# Side-chain swaps in a minibinder against a Halomonas CARDB domain-containing protein

The binder covered two neighboring surfaces of its target, a CARDB domain-containing protein from Halomonas. One was a long helix in which leucines lay among charged residues, and the other was a patch of strands bearing aromatic side chains. All structures and binding effects described here were computed, and none was measured.

Target sequence: MNRLLIACSACLLSMSAQADVAVIDASLLPDALGFEVIIENSGDRAVARGYIAARFITPGRAVPWVDSWEQSYHVPGGVEPGDTYALEIDAPGEIQSIKNYEVVPEVIFFSAFDVDGVPLNEDAEVAIEALEADRRETEALLRQLEELKSD

Starting binder, 90 residues: SEKKEKLKKIMDKLKRKFEKIKDFMSEETKKEFEDAFEKIEDLLENGGEEDDNELIDLQKNFGLMNIDFVDSYPNYDPKFVQALQQPDNN

Co-folded model of the target and the binder:
């Protein structure tokens, strides 16, 4: 096996394996007024805040009860590297009337940032890239306008 | 004129960028963008070549207003991120 190919492959795998803050579980609280999301911080920075989106499903059914429920979150004191943490998030009121089915929260988006706004996982990195792409596009339009300006 | 057509096309793109995110704005902020757009449209329709540099400056300011809004919005919101990523339909 070529040593250079192994080094390149390891570098690529290392980059893709650095999704360091993740949701490892989610469950409805007993009163169904909220749900709990378990976060594992395998990175090197404390998690301070972010955004979460969940859908509420019954296993085996194709159509969710609530398709997207979105909330910001913050963690007083942060989630230190190596720690797990239980976030409690308000649940949508629509699920209170569902008595004959198991209702399970399914996290579909979870972004994590440190206190300085540094992205700590893939969903956070995608969000920042979207903002930067929008800025680049607008700046390109401004340059085109400047090139059309006459003295 | 050919220059005016280019300015029109650029303004269409700037307007579309505003439209993607206007629902995240306060009514006051939305009105500021709409007032700026109205002035630009007046010059596009009614201005002569002597107004082209003013028109260009107004279009640049409109783009800067968009950048400033995006920079100031709590822009890690997934609905806002999704709005920014809307395709232009080519």
């Amino acid at each position: 096996m070529n040593r250079l190919l192994i080094a390149c492959s390891a570098c690529l795998l290392s980059m893709s394996a650095q999704a360091d803050v993740a949701v490892i579980d989610a469950s409805l609280l007993p009163d169904a007024l909220g749900f709990e999301v378990i976060i594992e911080n395998s990175g090197d920075r404390a998690v301070a805040r972010g955004y979460i989106a969940a859908r509420f499903i019954t296993p085996g059914r194709a159509v969710p009860w609530v398709d997207s429920w979105e909330q910001s979150y913050h963690v007083p004191g942060g989630v230190e590297p190596g720690d797990t943490y239980a976030l409690e998030i308000d649940a949508p009121g629509e699920i209170q009337s569902i008595k004959n089915y198991e209702v399970v929260p399914e996290v579909i988006f979870f972004s994590a940032f440190d206190v300085d706004g540094v992205p700590l996982n893939e969903d956070a990195e995608v969000a920042i890239e979207a903002l930067e792409a929008d800025r680049r596009e607008t700046e390109a339009l401004l340059r085109q306008l400047e090139e059309l300006k006459s003295d | 004129s050919e220059k005016k057509e280019k300015l029109k096309k650029i303004m269409d793109k700037l307007k579309r960028k505003f439209e993607k995110i206007k629902d995240f704005m306060s009514e006051e902020t939305k009105k500021e963008f709409e007032d700026a757009f109205e002035k630009i449209e007046d010059l596009l329709e009614n201005g002569g070549e002597e107004d082209d540099n003013e028109l260009i400056d107004l279009q640049k300011n409109f783009g800067l207003m968009n950048i400033d809004f995006v920079d100031s919005y709590p822009n890690y919101d997934p609905k806002f991120v999704q709005a920014l990523q809307q395709p232009d339909n080519n």

Binder helices 1 and 3 flanked the target helix around L141, L145 and L148. A binder loop and helix 4 reached target L131 and the strand residues Y51, E70 and F113. Each design was built on and compared with the template, meaning the best design so far.

## Design 1: K6→R/D77→S

Binder K6 rested on target L148, and D77 lay against target Y51, near the like-charged E70. The prediction was essentially unchanged, and the template stayed. R6 added a hydrogen bond to target Q144, while S77 and the binder's K79 backbone bonded to target E70, without evident benefit.

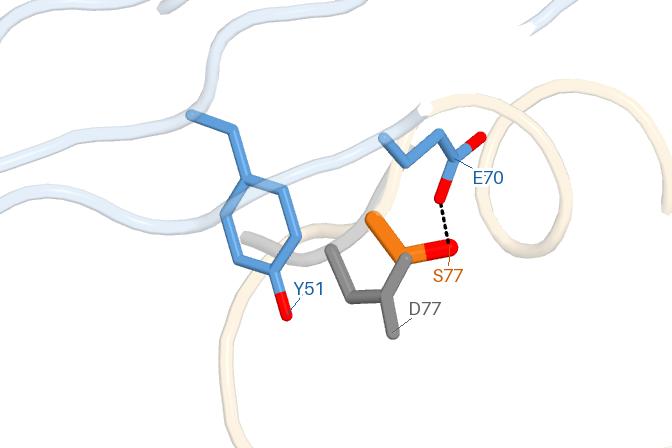
D77→S beside target Y51 and E70, with the old side chain gray, the new one orange and target residues blue. Only one of the repeated predictions is pictured each time, with dashes for its possible hydrogen bonds; the text counts only contacts that most of the models share.

## Design 2: I10→P/L64→P

I10 in binder helix 1 touched target L141, Q144 and L145, and L64 in helix 3 touched target L142. The calculation strongly disfavored the pair. P10 retained only target L145, and P64 had no lasting contact. Proline lacks the backbone hydrogen that helices rely on, so distortion probably compounded the lost packing.

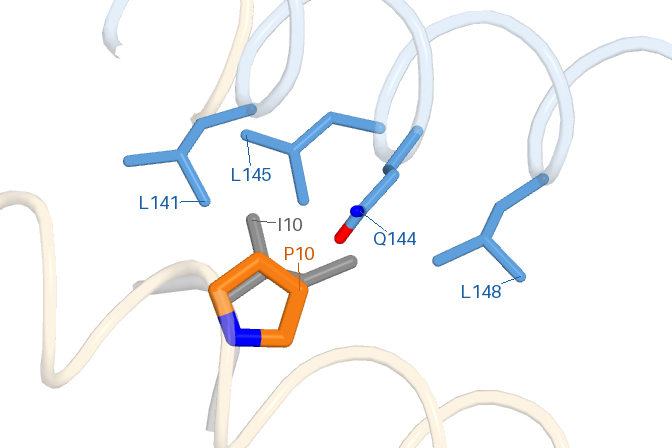
I10→P among target L141, Q144, L145 and L148.

## Design 3: K17→E/I56→L

Binder K17 formed salt bridges with target D134 and E137 and a hydrogen bond with T138. Binder I56 nestled among target L145, L148 and K149. This design came out far behind in the prediction and could not be placed reliably on the target. Glutamate facing an acidic patch was a plausible cause, although L56 may have contributed.

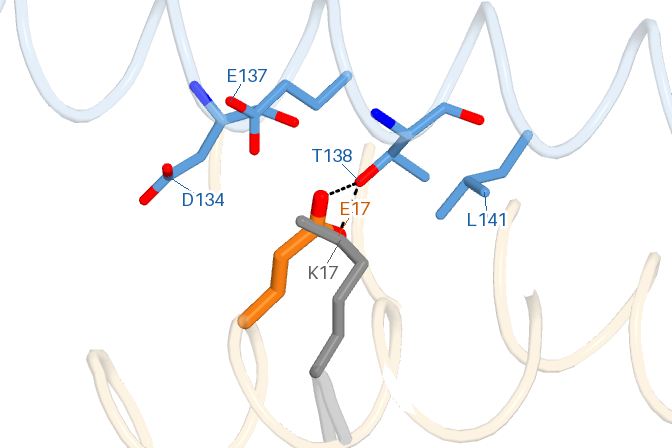
K17→E with target D134, E137, T138 and L141.

## Design 4: K3→R/K13→L

In binder helix 1, K3 touched target L148 and bonded to its backbone, while K13 leaned on target L141. The score was about level, so neither swap was kept. Those contacts survived, and R3 added a hydrogen bond to target S150. Position 13 seemed to need packing more than charge.

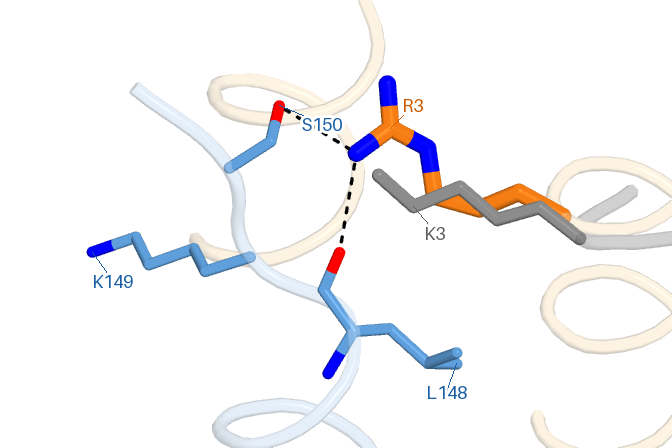
K3→R near target L148, K149 and S150.

## Design 5: K60→R/D71→V

In binder helix 3, K60 lay across target L142 and L145 and paired with E146, while D71 paired with target R135. The calculation had no real preference, leaving the template in place. R60 reproduced the lysine's contacts, whereas V71 only grazed target R135, suggesting that this salt bridge was dispensable.

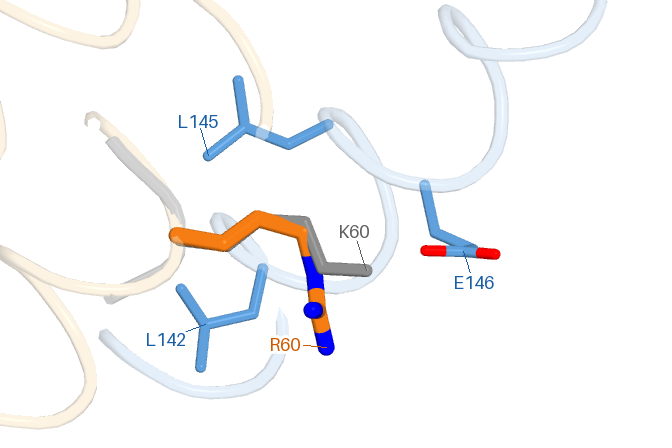
K60→R against target L142, L145 and E146.

## Design 6: D57→E/D77→V/V81→Y

Binder D57 formed a salt bridge with target K149, while D77 and V81 touched target Y51 and A127, respectively. Predicted binding hardly moved, and nothing was carried forward. Y81 spread over target F109, V126, A127 and A130, and V77 removed a charge near target E70. E57 kept its bridge but approached the acidic target E146, perhaps offsetting any gain.

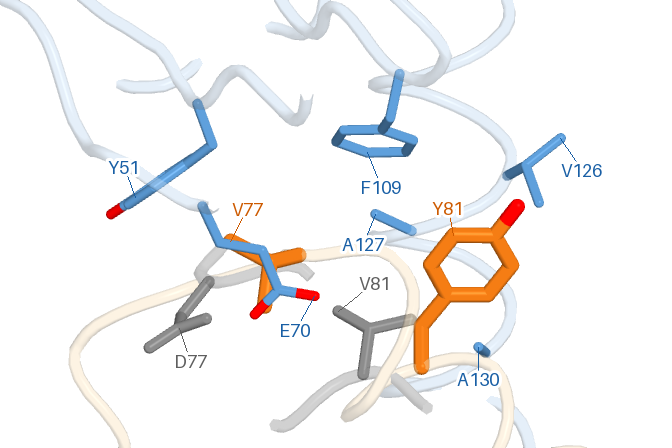
V81→Y/D77→V with target Y51, E70, F109, V126, A127 and A130.

## Design 7: E32→K/N53→D/K79→R

E32 in binder helix 2 had no stable target contact. Binder N53 touched target K149 and S150, bonding to the latter's backbone, and K79 paired with target E70. The design roughly tied with the template by the score and was not adopted. K32 remained unengaged and R79 kept the bridge, while D53 lost target S150 at no apparent net cost.

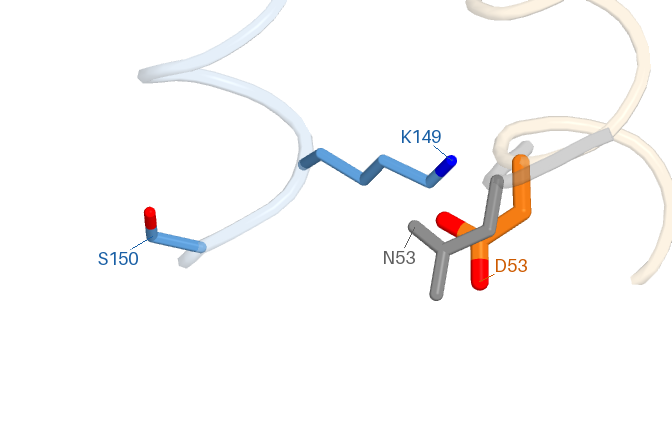
N53→D beside target K149 and S150.

## Design 8: I56→H/D57→I

Binder I56 fitted against target L145, L148 and K149, and its neighbor D57 paired with that lysine. The result was a poorer predicted binder. Neither new residue held a contact, and the binder shifted, bringing its Q59, F62 and N66 onto target L142, T138 and R135, respectively. Polar histidine probably suited the leucines badly, and isoleucine could not replace a salt bridge.

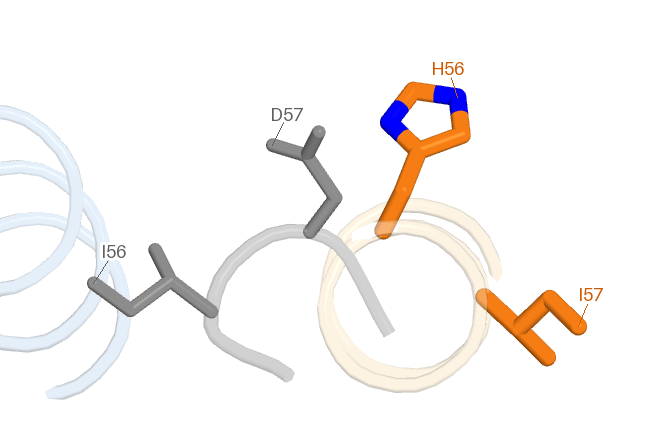
I56→H/D57→I, with the old binder overlaid on the new pose and no target residue near enough to draw.

## Design 9: K6→R/D71→L/V81→L

Binder K6, D71 and V81 met target L148, R135 and A127, respectively. Expected binding stayed about the same, as did the template. R6 preserved its contact, and L81 reached target L131 as binder F80 left it, possibly an even trade. L71 gave up the salt bridge, again with no clear penalty.

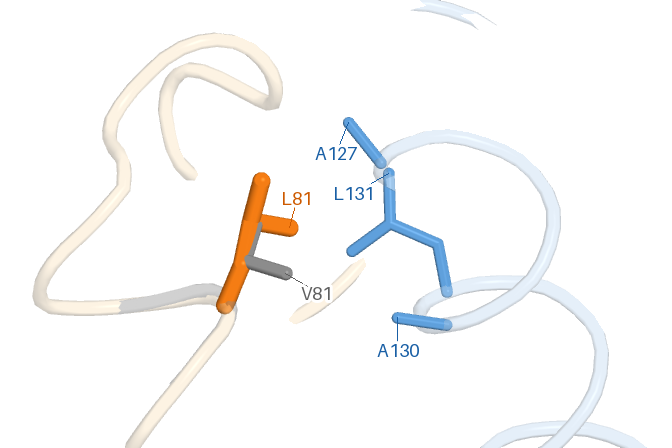
V81→L near target A127, A130 and L131.

## Design 10: K3→I/N53→R/I56→V

Binder K3 and N53 bonded to the target backbone at L148 and S150, beside the leucines that I56 covered. The combination was far inferior by the score. I3 merely brushed target L148, R53 and V56 made no lasting contacts, and binder K60 lost target L145. The hold on this end of the helix apparently loosened, though no single swap could be blamed.

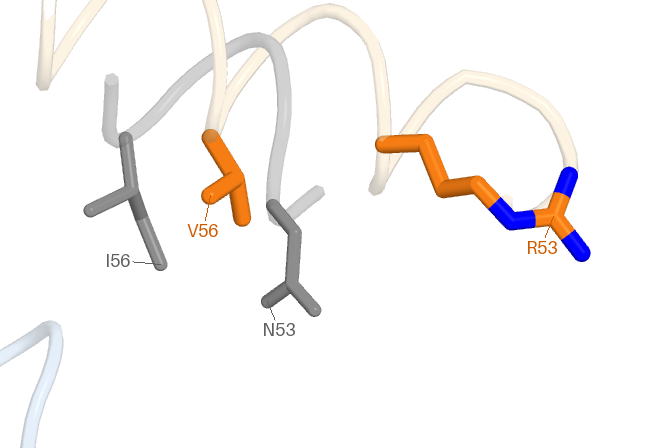
I56→V/N53→R, with the old binder superimposed on the new pose and no target residue within drawing range.

## Design 11: V70→I/Y76→F

Binder V70 skimmed target L131 and D134, and loop residue Y76 contacted target Y51, F113, I128 and L131. The calculation was indifferent, so the template stood. I70 remained marginal, while F76 exchanged target Y51 for A127. The binder tyrosine's hydroxyl appeared unnecessary.

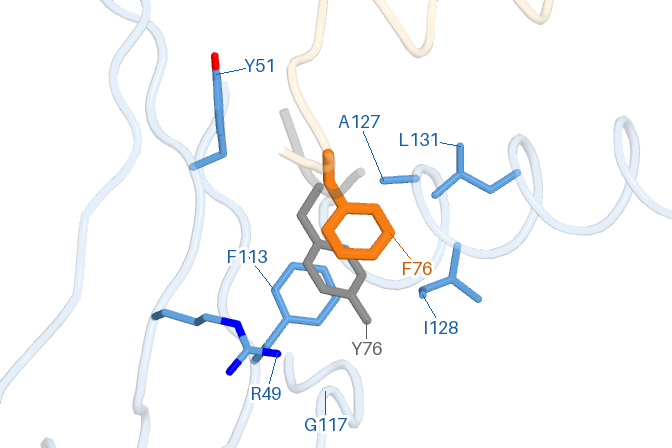
Y76→F amid target Y51, F113, A127, I128 and L131.

## Design 12: E41→M/Y76→P/D77→S

E41 in binder helix 2 had no steady partner. In the binder loop, Y76 spanned the target's strands and helix, and D77 sat on target Y51 near E70. This design came out ahead in the prediction and became the template.

M41 stayed unengaged, P76 touched target A127 and L131, and S77 kept target Y51. The binder's K79 backbone gained a hydrogen bond to target E70. Proline may have stiffened the loop usefully. Removing the D77 charge had not sufficed in designs 1 and 6, but no swap here was tested alone.

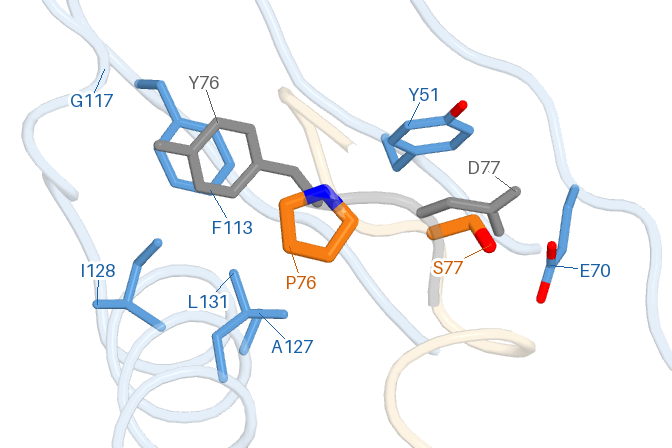
Y76→P/D77→S with target Y51, E70, F113, A127 and L131.

## Design 13: Q59→L/V70→W/N75→E

Binder Q59 touched target L145, and V70 lightly met target L131 and D134. Binder N75 now lay against target R49 and Y51, hydrogen-bonding to the arginine. The design was expected to be a weaker binder. Yet L59 kept its contact, W70 covered target L131, D134 and R135, and E75 formed a salt bridge with target R49. Binder I10 lost target Q144 and K17 lost a bond to the target D134 backbone, so the bulky tryptophan may have disturbed helix 1.

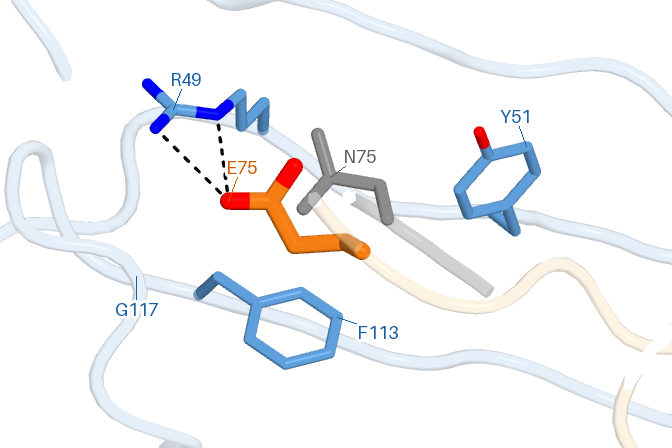
N75→E near target R49, Y51 and F113.

## Design 14: D71→A/K79→S

Binder D71 paired with target R135, while K79 in helix 4 lay against target E70 with a backbone hydrogen bond. The calculation favored this design, which became the template. A71 had no stable contact, and S79 kept the backbone bond while adding a side-chain bond to target E70. A short hydroxyl may have fitted that acid better than a flexible lysine, although the alanine's share was unresolved.

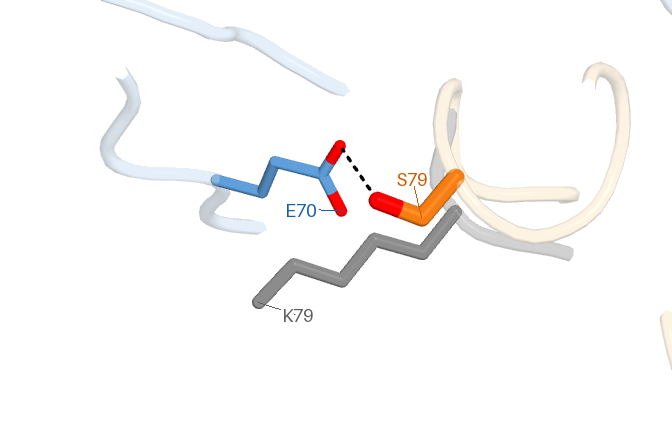
K79→S beside target E70.

## Design 15: K60→L/P74→D/N75→P

Binder K60 covered target L142 and L145 and paired with E146, whereas P74 had no steady partner. Binder N75 now touched target G50 and Y51 and bonded to the G50 backbone. The score was much the same, and the swaps were dropped.

L60 retained packing without the bridge, D74 paired with target R49, and P75 touched target G50, Y51 and F113 without the hydrogen bond. Binder N53 also released target K149 and S150. Gains and losses may have cancelled.

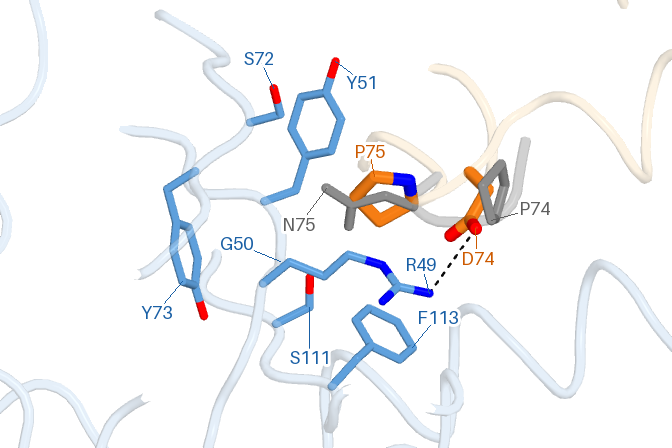
N75→P/P74→D with target R49, G50, Y51 and F113.

## Design 16: N53→D/N75→P

Binder N53 and N75 bonded to the target backbone at S150 and G50, respectively. The pair was inferior by the score. D53 scarcely reached target K149, and P75 rested on target Y51 and F113. Each swap had appeared in a neutral design, so losing these bonds without compensating changes may explain the decline.

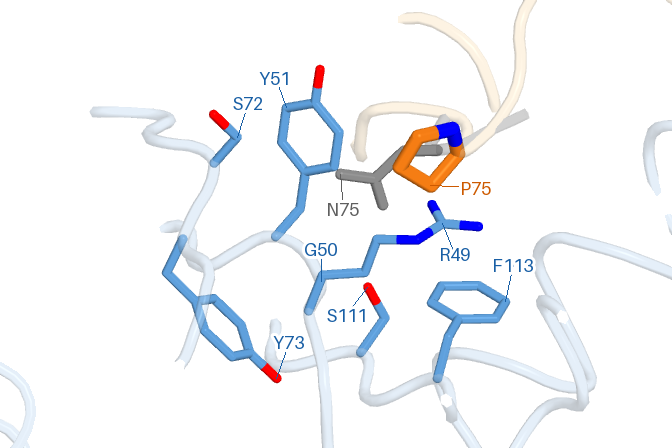
N75→P near target R49, G50, Y51 and F113.

## Design 17: N75→P/L84→I

Binder N75 held target G50 and Y51, and L84 in helix 4 lay on target L131 and D134. This was a much poorer predicted binder. P75 only grazed target Y51, and I84 lost target L131, although binder K17 gained packing against target E137. Since P75 had been tolerated in design 15, isoleucine's branching near the backbone may have added to the cost.

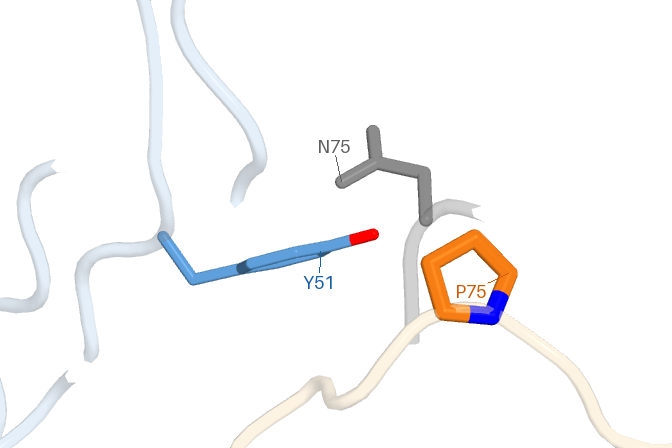
N75→P near target Y51, with the old binder overlaid on the new pose.

## Design 18: L7→I/K17→V

Binder L7 rested on target L148, and K17 engaged target D134, E137 and T138. A far weaker binder was predicted. Both replacements made only faint contact, and the pose moved, breaking the bonds from binder N53 and N75 to the target backbone. Together with design 3, this suggested a need for positive charge at position 17, though neither design isolated it.

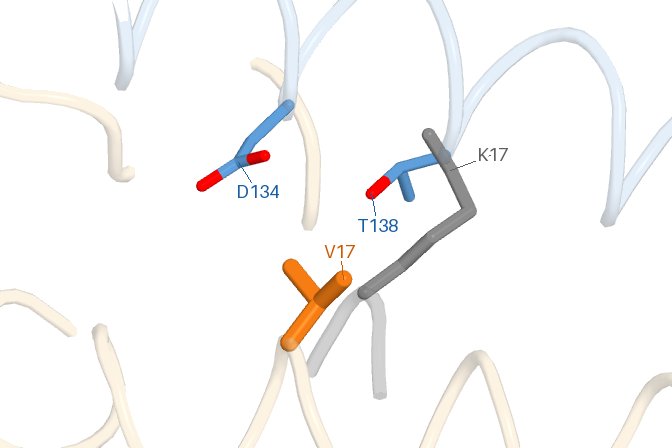
K17→V near target D134 and T138, with the old binder superimposed on the new pose.

## The resulting binder

Design 14 was the best overall. It carried E41→M/D71→A/Y76→P/D77→S/K79→S, had a confidently predicted interface and was far superior to the start by the score.

Final sequence: SEKKEKLKKIMDKLKRKFEKIKDFMSEETKKEFEDAFEKIMDLLENGGEEDDNELIDLQKNFGLMNIDFVASYPNPSPSFVQALQQPDNN

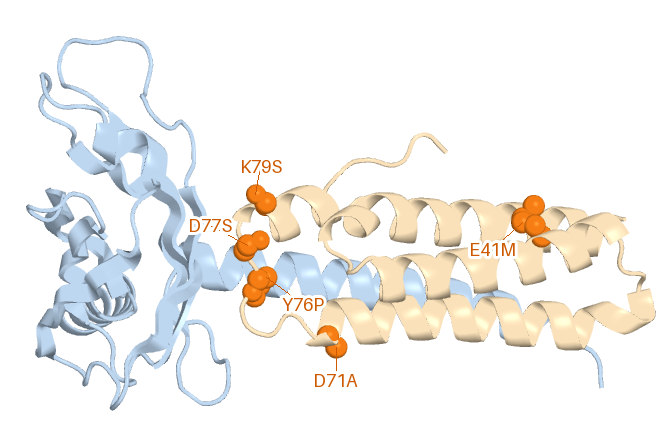
The whole final complex, with the target pale blue, the binder pale orange and side chains that differ from the start as orange spheres.

## What this target wants

Along the target helix, the predictions favored keeping nonpolar binder residues L7, I10, I56 and L64 against target L141, L142, L145 and L148, and binder L84 against target L131. They also favored a positive residue at binder position 17, facing target D134 and E137, and asparagines at binder positions 53 and 75 that could bond to the target backbone.

Near the strands, the favored designs had compact binder residues: P76 on target L131, S77 on target Y51 and S79 bonded to target E70. Binder positions 6, 13, 60, 71 and 81 tolerated change, and extra contacts alone did not ensure a better prediction.

The calculation disfavored designs with prolines inside binder helices 1 and 3, any tested replacement of K17 or I56, tryptophan at position 70 or isoleucine at 84. Proline at 75 never featured in a gain. Because swaps always came in groups, these preferences for individual positions remain inferences.